Target, a bacterial acylphosphatase: MKGVHLRIGGKVQGVFFRAFTRDLANSLGICGFVQNEPDGSVTVEAEGPAERIQSFIEGLRTGPPRAKVMTFALEEQPEKGYVGFELRR

Starting design, a 66-residue minibinder: MSPMEMIEEADAAAKSGDKAEQRRVLRQFKRFAREFLKNLPLDNEADLDLQEYLAKSGPELIAEMQ

In silico complex, binder last:
């Protein structure tokens, strides 16, 4: 199991990014959350098997069709025990 | 049709250069948006995300396919 904290910038709000992230996480069995930030960025925390987390990260670098991911900050973190994947405000 | 499927189809049609397909998909997209907004559940974060998409990306797609 691997945990990550992501801060994603660019054209990532108003493009269905949060729901895309939840759908991707659910398809990979990943738990955590996704949240819009006031500065226009998106925060994601995710935990799951290392190979699944890598696939998740690769999918987020692409994003949904109209997203433009311009910055992608990643930090590893200890597992926090998330259950399911939540869209937060 | 799921929201993600509609979003992908609209983007693909906008890029296709096929005017007949763009017109058909644009009608589907407008119908999808109308039905969603007519029946919107307001306390679901995924539906709010779709509403934001329709507000910000929808006009861009319509302009690209006209």
């Amino acid at each position: 199991m691997k945990g990550v904290h992501l801060r994603i910038g660019g054209k990532v709000q108003g493009v269905f990014f949060r729901a895309f992230t939840r759908d991707l996480a659910n398809s990979l069995g990943i738990c955590g959350f996704v949240q819009n930030e006031p500065d226009g960025s998106v925060t994601v925390e995710a935990e799951g098997p290392a190979e699944r987390i890598q696939s998740f990260i690769e999918g987020l670098r692409t994003g949904p069709p109209r997203a433009k991911v311009m910055t992608f900050a990643l930090e590893e973190q200890p597992e926090k025990g998330y259950v399911g994947f939540e869209l937060r405000r | 049709m799921s929201p993600m499927e509609m979003i992908e189809e609209a983007d693909a049609a906008a890029k296709s250069g096929d005017k007949a397909e763009q017109r058909r998909v644009l009608r589907q997209f407008k119908r999808f948006a109308r039905e969603f907004l007519k029946n919107l559940p307001l306390d679901n974060e995924a539906d709010l995300d779709l509403q934001e998409y329709l507000a910000k990306s929808g006009p861009e797609l319509i302009a690209e396919m006209q």

The site on the target combines a loop carrying Lys11, Gly14, Val15 and Phe16, the helix bearing Arg18 and Phe20, a second loop with Pro65 and Arg66, and the chain's end, Leu87 to Arg89. The binder meets it with its first and third helices. All structures and binding effects described here are computed, and none has been measured.

Each candidate adds substitutions to the template, the best design at that point. Substituted residues always belong to the binder.

## Position 56 and two leucines

Loop residue Leu40 has no steady target contact, while in the third helix Leu48 grazes target Arg18 and Lys56 rests on target Gly14. What do p.Leu40Ala, p.Leu48Ile and p.Lys56Glu do?

Computed binding goes up, and this candidate becomes the template. The contacts stay the same. An acid at 56 may suit this positively charged site better than lysine, though no substitution is tested alone.

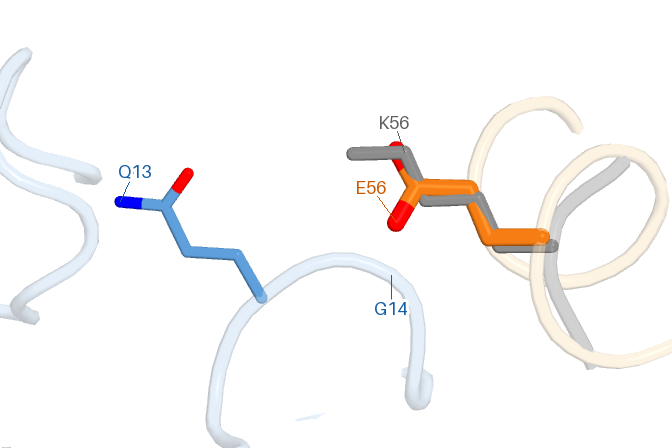
The p.Lys56Glu substitution beside target Gln13 and Gly14, with the old side chain gray, the new one orange and target residues blue. Only one of the repeated predictions is pictured each time, with dashes for its possible hydrogen bonds; a bond that most other predictions lack is treated as absent in the text.

## Around target Arg18

Pro3 lies against target Phe16. Glu45 and Glu52 form salt bridges with target Arg18, with Glu45 also touching the target's tail and Glu52 hydrogen-bonding to its Asn36. How do p.Pro3Ala, p.Glu45Ile and p.Glu52Thr fare?

They bring a large predicted loss, with no reliable bound structure. Neither isoleucine nor threonine can balance arginine's charge, which is a likely cause.

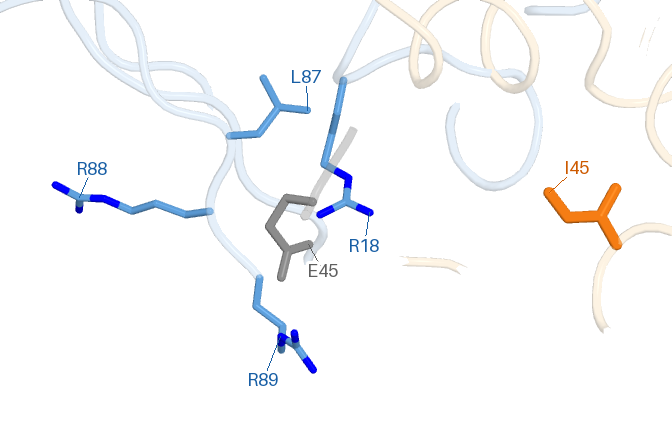
The p.Glu45Ile substitution, overlaid on the template's pose, with target Arg18, Leu87, Arg88 and Arg89.

## Along the third helix

Ile48 brushes target Arg18, Glu60 pairs with target Lys11 and Arg66, and Glu64 also pairs with that Arg66. What follows from p.Ile48Leu, p.Glu60Ile and p.Glu64Arg?

Predicted affinity is far lower, and the binder's placement is uncertain. Leu48 was present at the start, so suspicion falls on removing the acids and putting a positive charge near target Arg66.

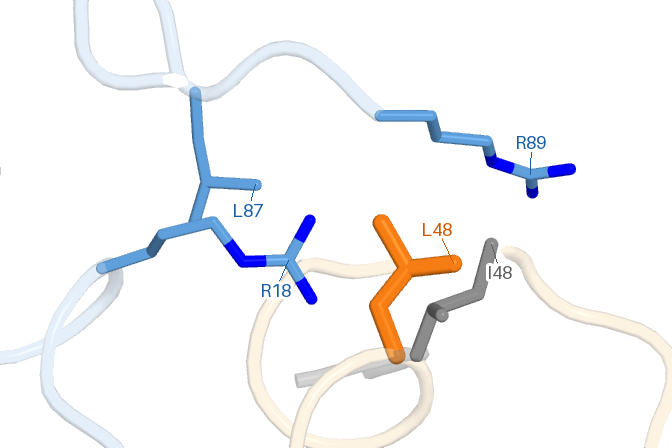
The p.Ile48Leu substitution with target Arg18, Leu87 and Arg89.

## A leucine and a tyrosine

Leu42 sits in a loop without lasting target contact, and Tyr53 in the third helix covers target Val15 and Phe16. What happens with p.Leu42Glu and p.Tyr53Ile?

Computed binding drops sharply, leaving no trustworthy pose. Isoleucine probably cannot replace the broad face of an aromatic ring, although a charge at 42 could also disturb the binder's fold.

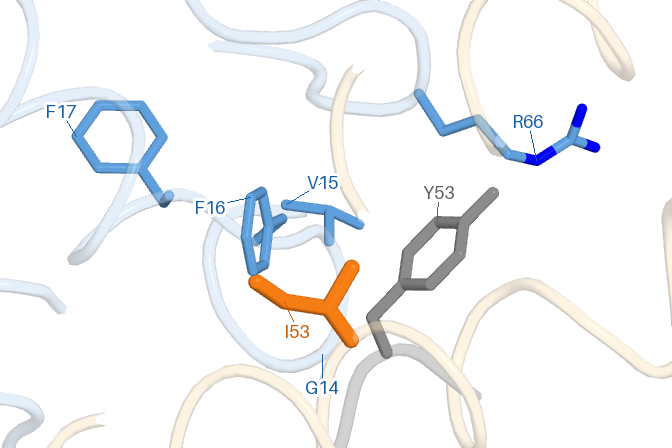
The p.Tyr53Ile substitution, overlaid on the template's pose, with target Gly14, Val15, Phe16, Phe17 and Arg66.

## The second helix and position 61

Leu37 and Lys38 in the second helix have no steady target contact, whereas Leu61 leans on target Arg66. Where do p.Leu37Arg, p.Lys38Arg and p.Leu61Val lead?

The result is a predicted gain, and all three enter the template. Val61 still meets target Arg66 and the new arginines stay off the interface, so the contacts offer no clear explanation.

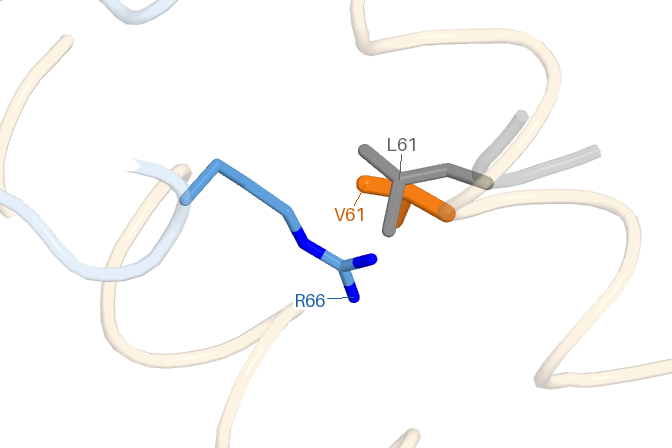
The p.Leu61Val substitution beside target Arg66.

## Positions 14, 45 and 64

Binder Ala14 skims target Arg66, which forms a salt bridge with Glu64, and Glu45 pairs with target Arg18. What is the effect of p.Ala14Thr, p.Glu45Lys and p.Glu64Asp?

Predicted affinity falls a long way, and no dependable complex emerges. Lys45 would face like charges on the target, and the shorter Asp64 may struggle to reach its partner.

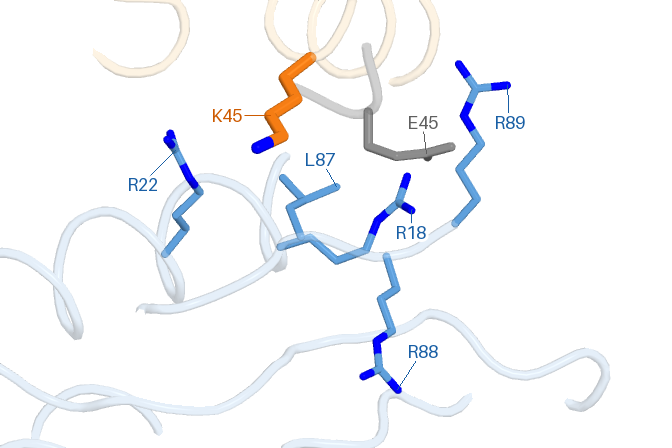
The p.Glu45Lys substitution with target Arg18, Arg22, Leu87, Arg88 and Arg89.

## Around target Arg66

Binder Asp11 touches target Pro65 and, like Glu64, pairs with target Arg66, against which Val61 rests. How does the design respond to p.Asp11Glu, p.Val61Leu and p.Glu64Gln?

The predicted loss is large, and the pose is unresolved. Leucine has already been accommodated at 61. Likelier causes are the missing charge at 64 or the longer acid at 11, since salt bridges depend on geometry as well as charge.

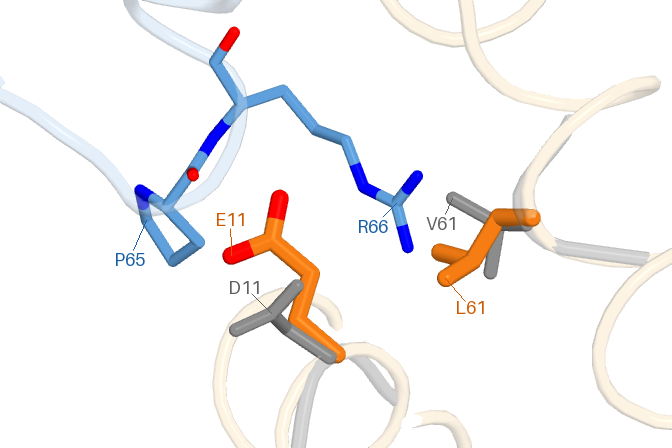
The p.Asp11Glu and p.Val61Leu substitutions, overlaid on the template's pose, with target Pro65 and Arg66.

## Glutamine in two places

Met4 in the first helix nestles against target Phe16, Phe20 and Pro65, while Glu56 lies on target Gly14. What comes of p.Met4Gln and p.Glu56Gln?

Computed binding goes down steeply, with no credible docked arrangement. Glutamine is close to methionine in size, but its polar amide probably suits those nonpolar rings poorly. Losing the charge at 56 may contribute.

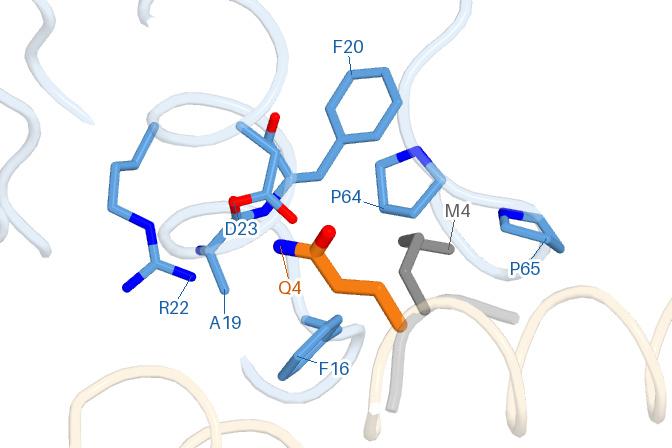
The p.Met4Gln substitution, overlaid on the template's pose, with target residues including Phe16, Phe20 and Pro65.

## Positions 3, 46 and 56

Pro3 touches target Phe16, Ala46 in the third helix lightly meets target Phe16, Arg22 and Leu87, and Glu56 contacts target Gly14. What do p.Pro3Arg, p.Ala46Val and p.Glu56Tyr bring?

Predicted affinity is much lower, and the binder has no well-defined position. Branched valine might crowd the space at 46, and the other two substitutions make the binder more positive against a basic site.

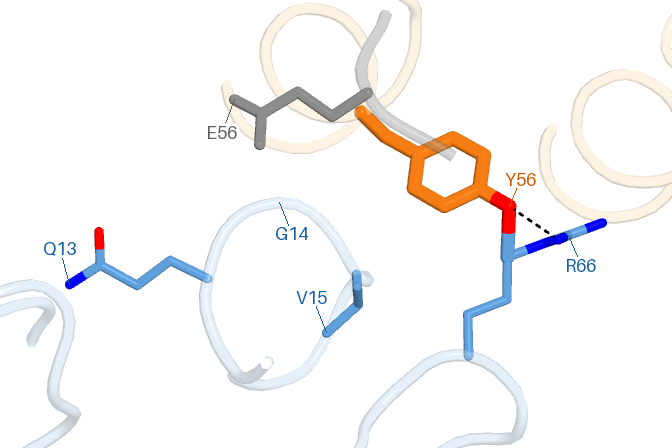
The p.Glu56Tyr substitution with target Gln13, Gly14, Val15 and Arg66.

## Three acidic positions

Binder Asp11 forms a salt bridge with target Arg66, as Glu45 and Glu52 do with target Arg18. How do p.Asp11Phe, p.Glu45Leu and p.Glu52His perform?

A heavy predicted loss follows, without a reliable pose. Acidic partners vanish at both ends of the site, and added nonpolar surface apparently cannot compensate.

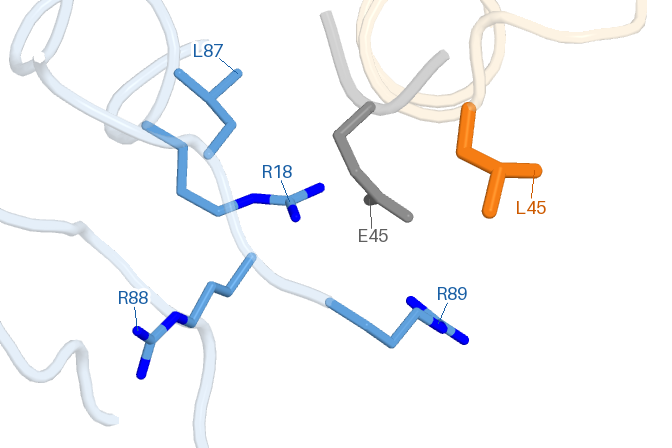
The p.Glu45Leu substitution, overlaid on the template's pose, with target Arg18, Leu87, Arg88 and Arg89.

## Positions 4, 60 and 61

Met4 contacts target Phe16, Phe20 and Pro65, Glu60 links target Lys11 and Arg66, and Val61 touches the same arginine. What changes with p.Met4Tyr, p.Glu60Gln and p.Val61Trp?

Computed binding is far weaker, and the complex cannot be placed with confidence. Rigid rings may not fit where methionine and valine do, and Gln60 cannot form salt bridges.

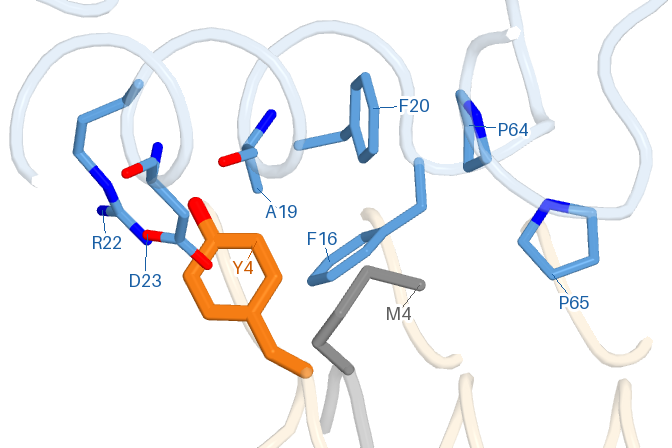
The p.Met4Tyr substitution, overlaid on the template's pose, with target residues including Phe16, Phe20 and Pro65.

## The first helix and a loop

Glu8 just reaches target Pro65, while loop residues Pro41 and Asn44 make no steady target contact. What results from p.Glu8Arg, p.Pro41Asn and p.Asn44Asp?

Predicted affinity is higher, and this becomes the template. Arg8 brushes target Phe20 as well as Pro65, and the loop residues remain uninvolved. Such light contacts explain little, and the benefit could instead lie within the binder.

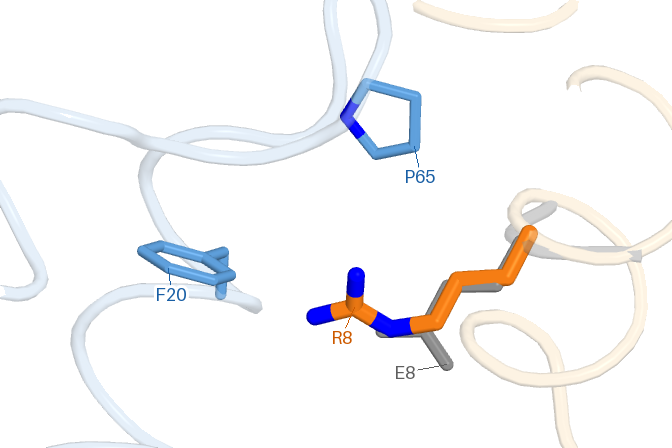
The p.Glu8Arg substitution with target Phe20 and Pro65.

## Positions 8, 43 and 60

Arg8 grazes target Phe20 and Pro65, loop residue Asp43 has no lasting target contact, and Glu60 now pairs with target Lys11. How do p.Arg8Met, p.Asp43Val and p.Glu60Arg turn out?

Computed binding declines greatly, and the bound structure is uncertain. Repulsion between Arg60 and target Lys11 and Arg66 is the most plausible reason.

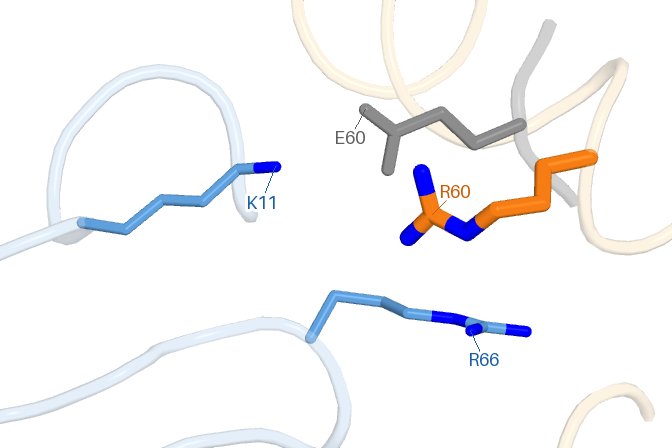
The p.Glu60Arg substitution with target Lys11 and Arg66.

## Proline, aspartate and glycine

Binder Ala14 and Ala46 touch the target only lightly, while Glu45 pairs with target Arg18 and lies along its tail. What do p.Ala14Pro, p.Glu45Asp and p.Ala46Gly produce?

They give a large predicted loss and no convincing pose. Proline and glycine both tend to destabilize helices, so the shorter reach of Asp45 cannot be singled out.

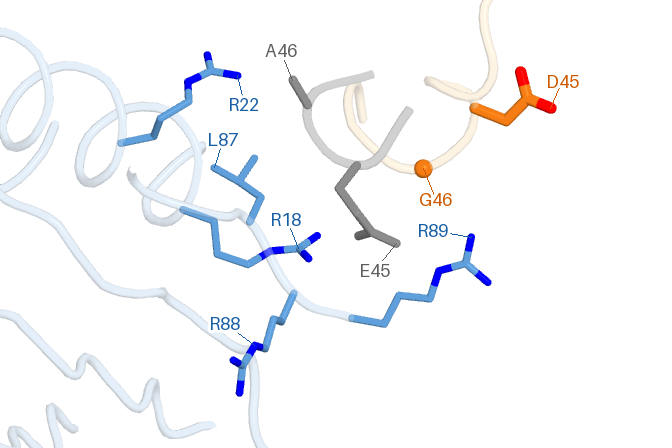
The p.Glu45Asp and p.Ala46Gly substitutions, overlaid on the template's pose, with target Arg18, Arg22, Leu87, Arg88 and Arg89.

## Neighbors in the third helix

Leu50 presses against target Phe16, and Gln51 has no steady target contact. What happens with p.Leu50Met and p.Gln51Leu?

Computed binding goes up, and both join the template. Met50 keeps the contact, Leu51 stays off the target, and Glu60 regains its salt bridge with target Arg66. Flexible methionine may fit the ring better, though its contribution is not isolated.

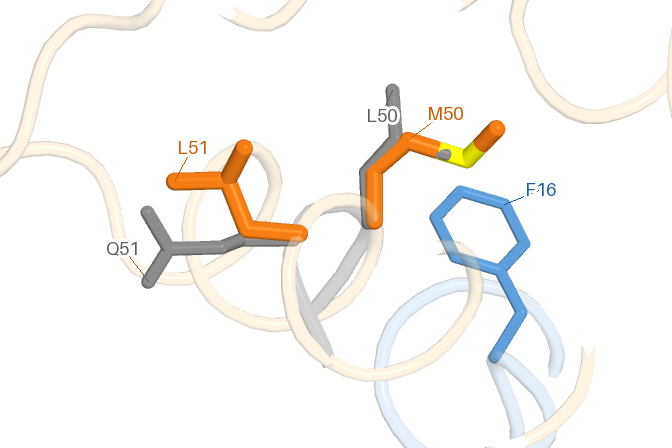
The p.Leu50Met and p.Gln51Leu substitutions with target Phe16.

## Around the target's phenylalanines

Met4 rests on target Phe16 and Phe20, Arg8 skims target Phe20 and Pro65, and Tyr53 covers target Val15 and Phe16. Where do p.Met4Arg, p.Arg8Asn and p.Tyr53Asp leave the design?

Predicted affinity is far lower. Arg4 leaves target Phe16, keeping Phe20 and pairing with target Asp23, while Asn8 only grazes target Pro65. Asp53 trades target Val15 for Gly14 and hydrogen-bonds to the backbone of target Phe16.

Binder Leu54 and Ser57 now touch that phenylalanine, but Pro3 loses it, Ile7 loses target Pro65, and Glu45 loses its salt bridge with target Arg18. The new polar bonds seem not to repay the disrupted interface.

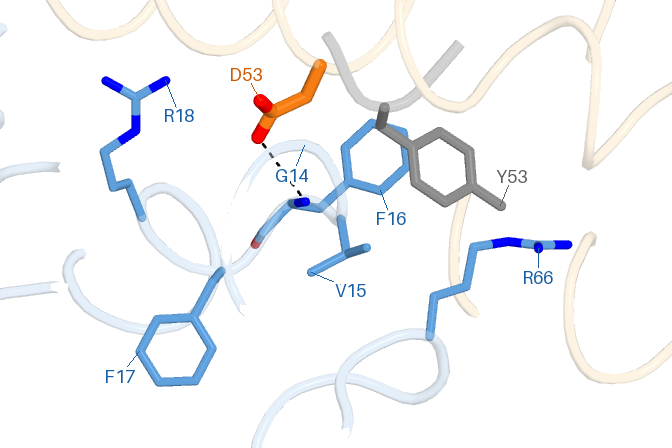
The p.Tyr53Asp substitution with target Gly14, Val15, Phe16, Phe17, Arg18 and Arg66.

## Positions 7, 46 and 60

Ile7 sits against target Phe16 and Pro65, Ala46 lightly meets target Phe16, Arg22 and Leu87, and Glu60 pairs with target Lys11 and Arg66. What follows from p.Ile7Thr, p.Ala46Glu and p.Glu60Pro?

The predicted loss is severe, with no reliable complex. Threonine offers less nonpolar surface, glutamate may crowd position 46, and proline removes a charge while probably bending the helix.

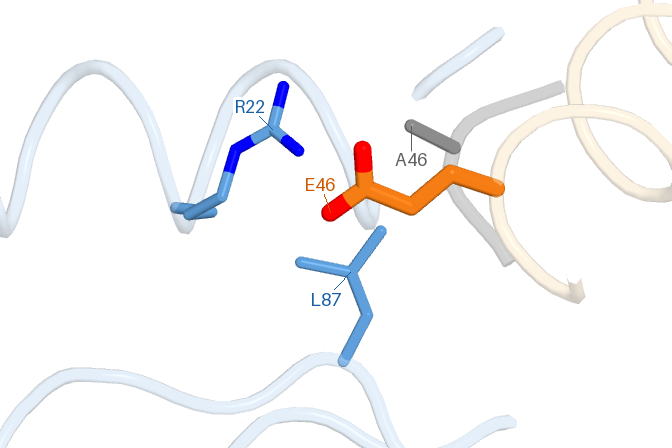
The p.Ala46Glu substitution, overlaid on the template's pose, with target Arg22 and Leu87.

## What this target wants

The best design is the template completed by p.Leu50Met and p.Gln51Leu. Its interface is modelled with confidence, and its predicted affinity is far higher than the starting design's.

Final sequence: MSPMEMIREADAAAKSGDKAEQRRVLRQFKRFAREFRRNANLDDEADIDMLEYLAESGPEVIAEMQ

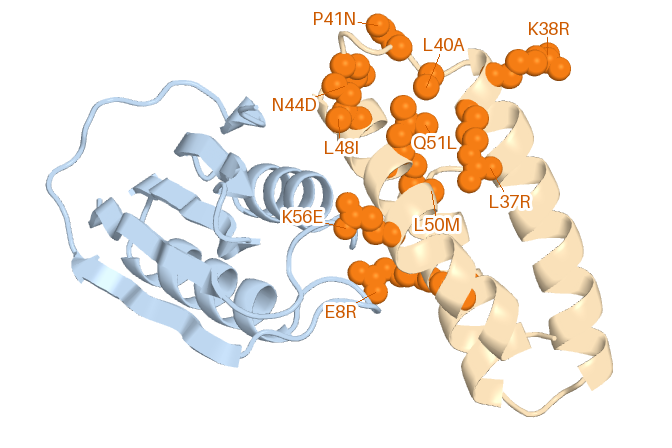
The whole final complex, with the target pale blue, the binder pale orange and side chains that differ from the start as orange spheres.

The predictions favor nonpolar cover for target Phe16, supplied by binder Pro3, Met4, Ile7, Met50 and the ring of Tyr53. Met4 extends this patch to target Phe20, and Ile7 to target Pro65.

Around it, they favor acids facing the target's positive charges: Glu45, Asp49 and Glu52 at Arg18, and Asp11, Glu60 and Glu64 at Arg66. Glu45 also reaches target Arg89, and Glu60 target Lys11. Binder Asp49 hydrogen-bonds to the backbone of target Arg18 and Ala19, and Ser57 to that of target Gly14, though neither binder residue is ever varied.

Because substitutions always come in groups, advice on single positions is inference. The predictions favor keeping alanine at 14 and 46, glutamate at 56 and a modest aliphatic residue at 61, with room for change at the interface's edge. They argue against neutralizing or reversing the salt-bridging acids, making the nonpolar patch polar, and putting proline or glycine in the middle of the binding helices.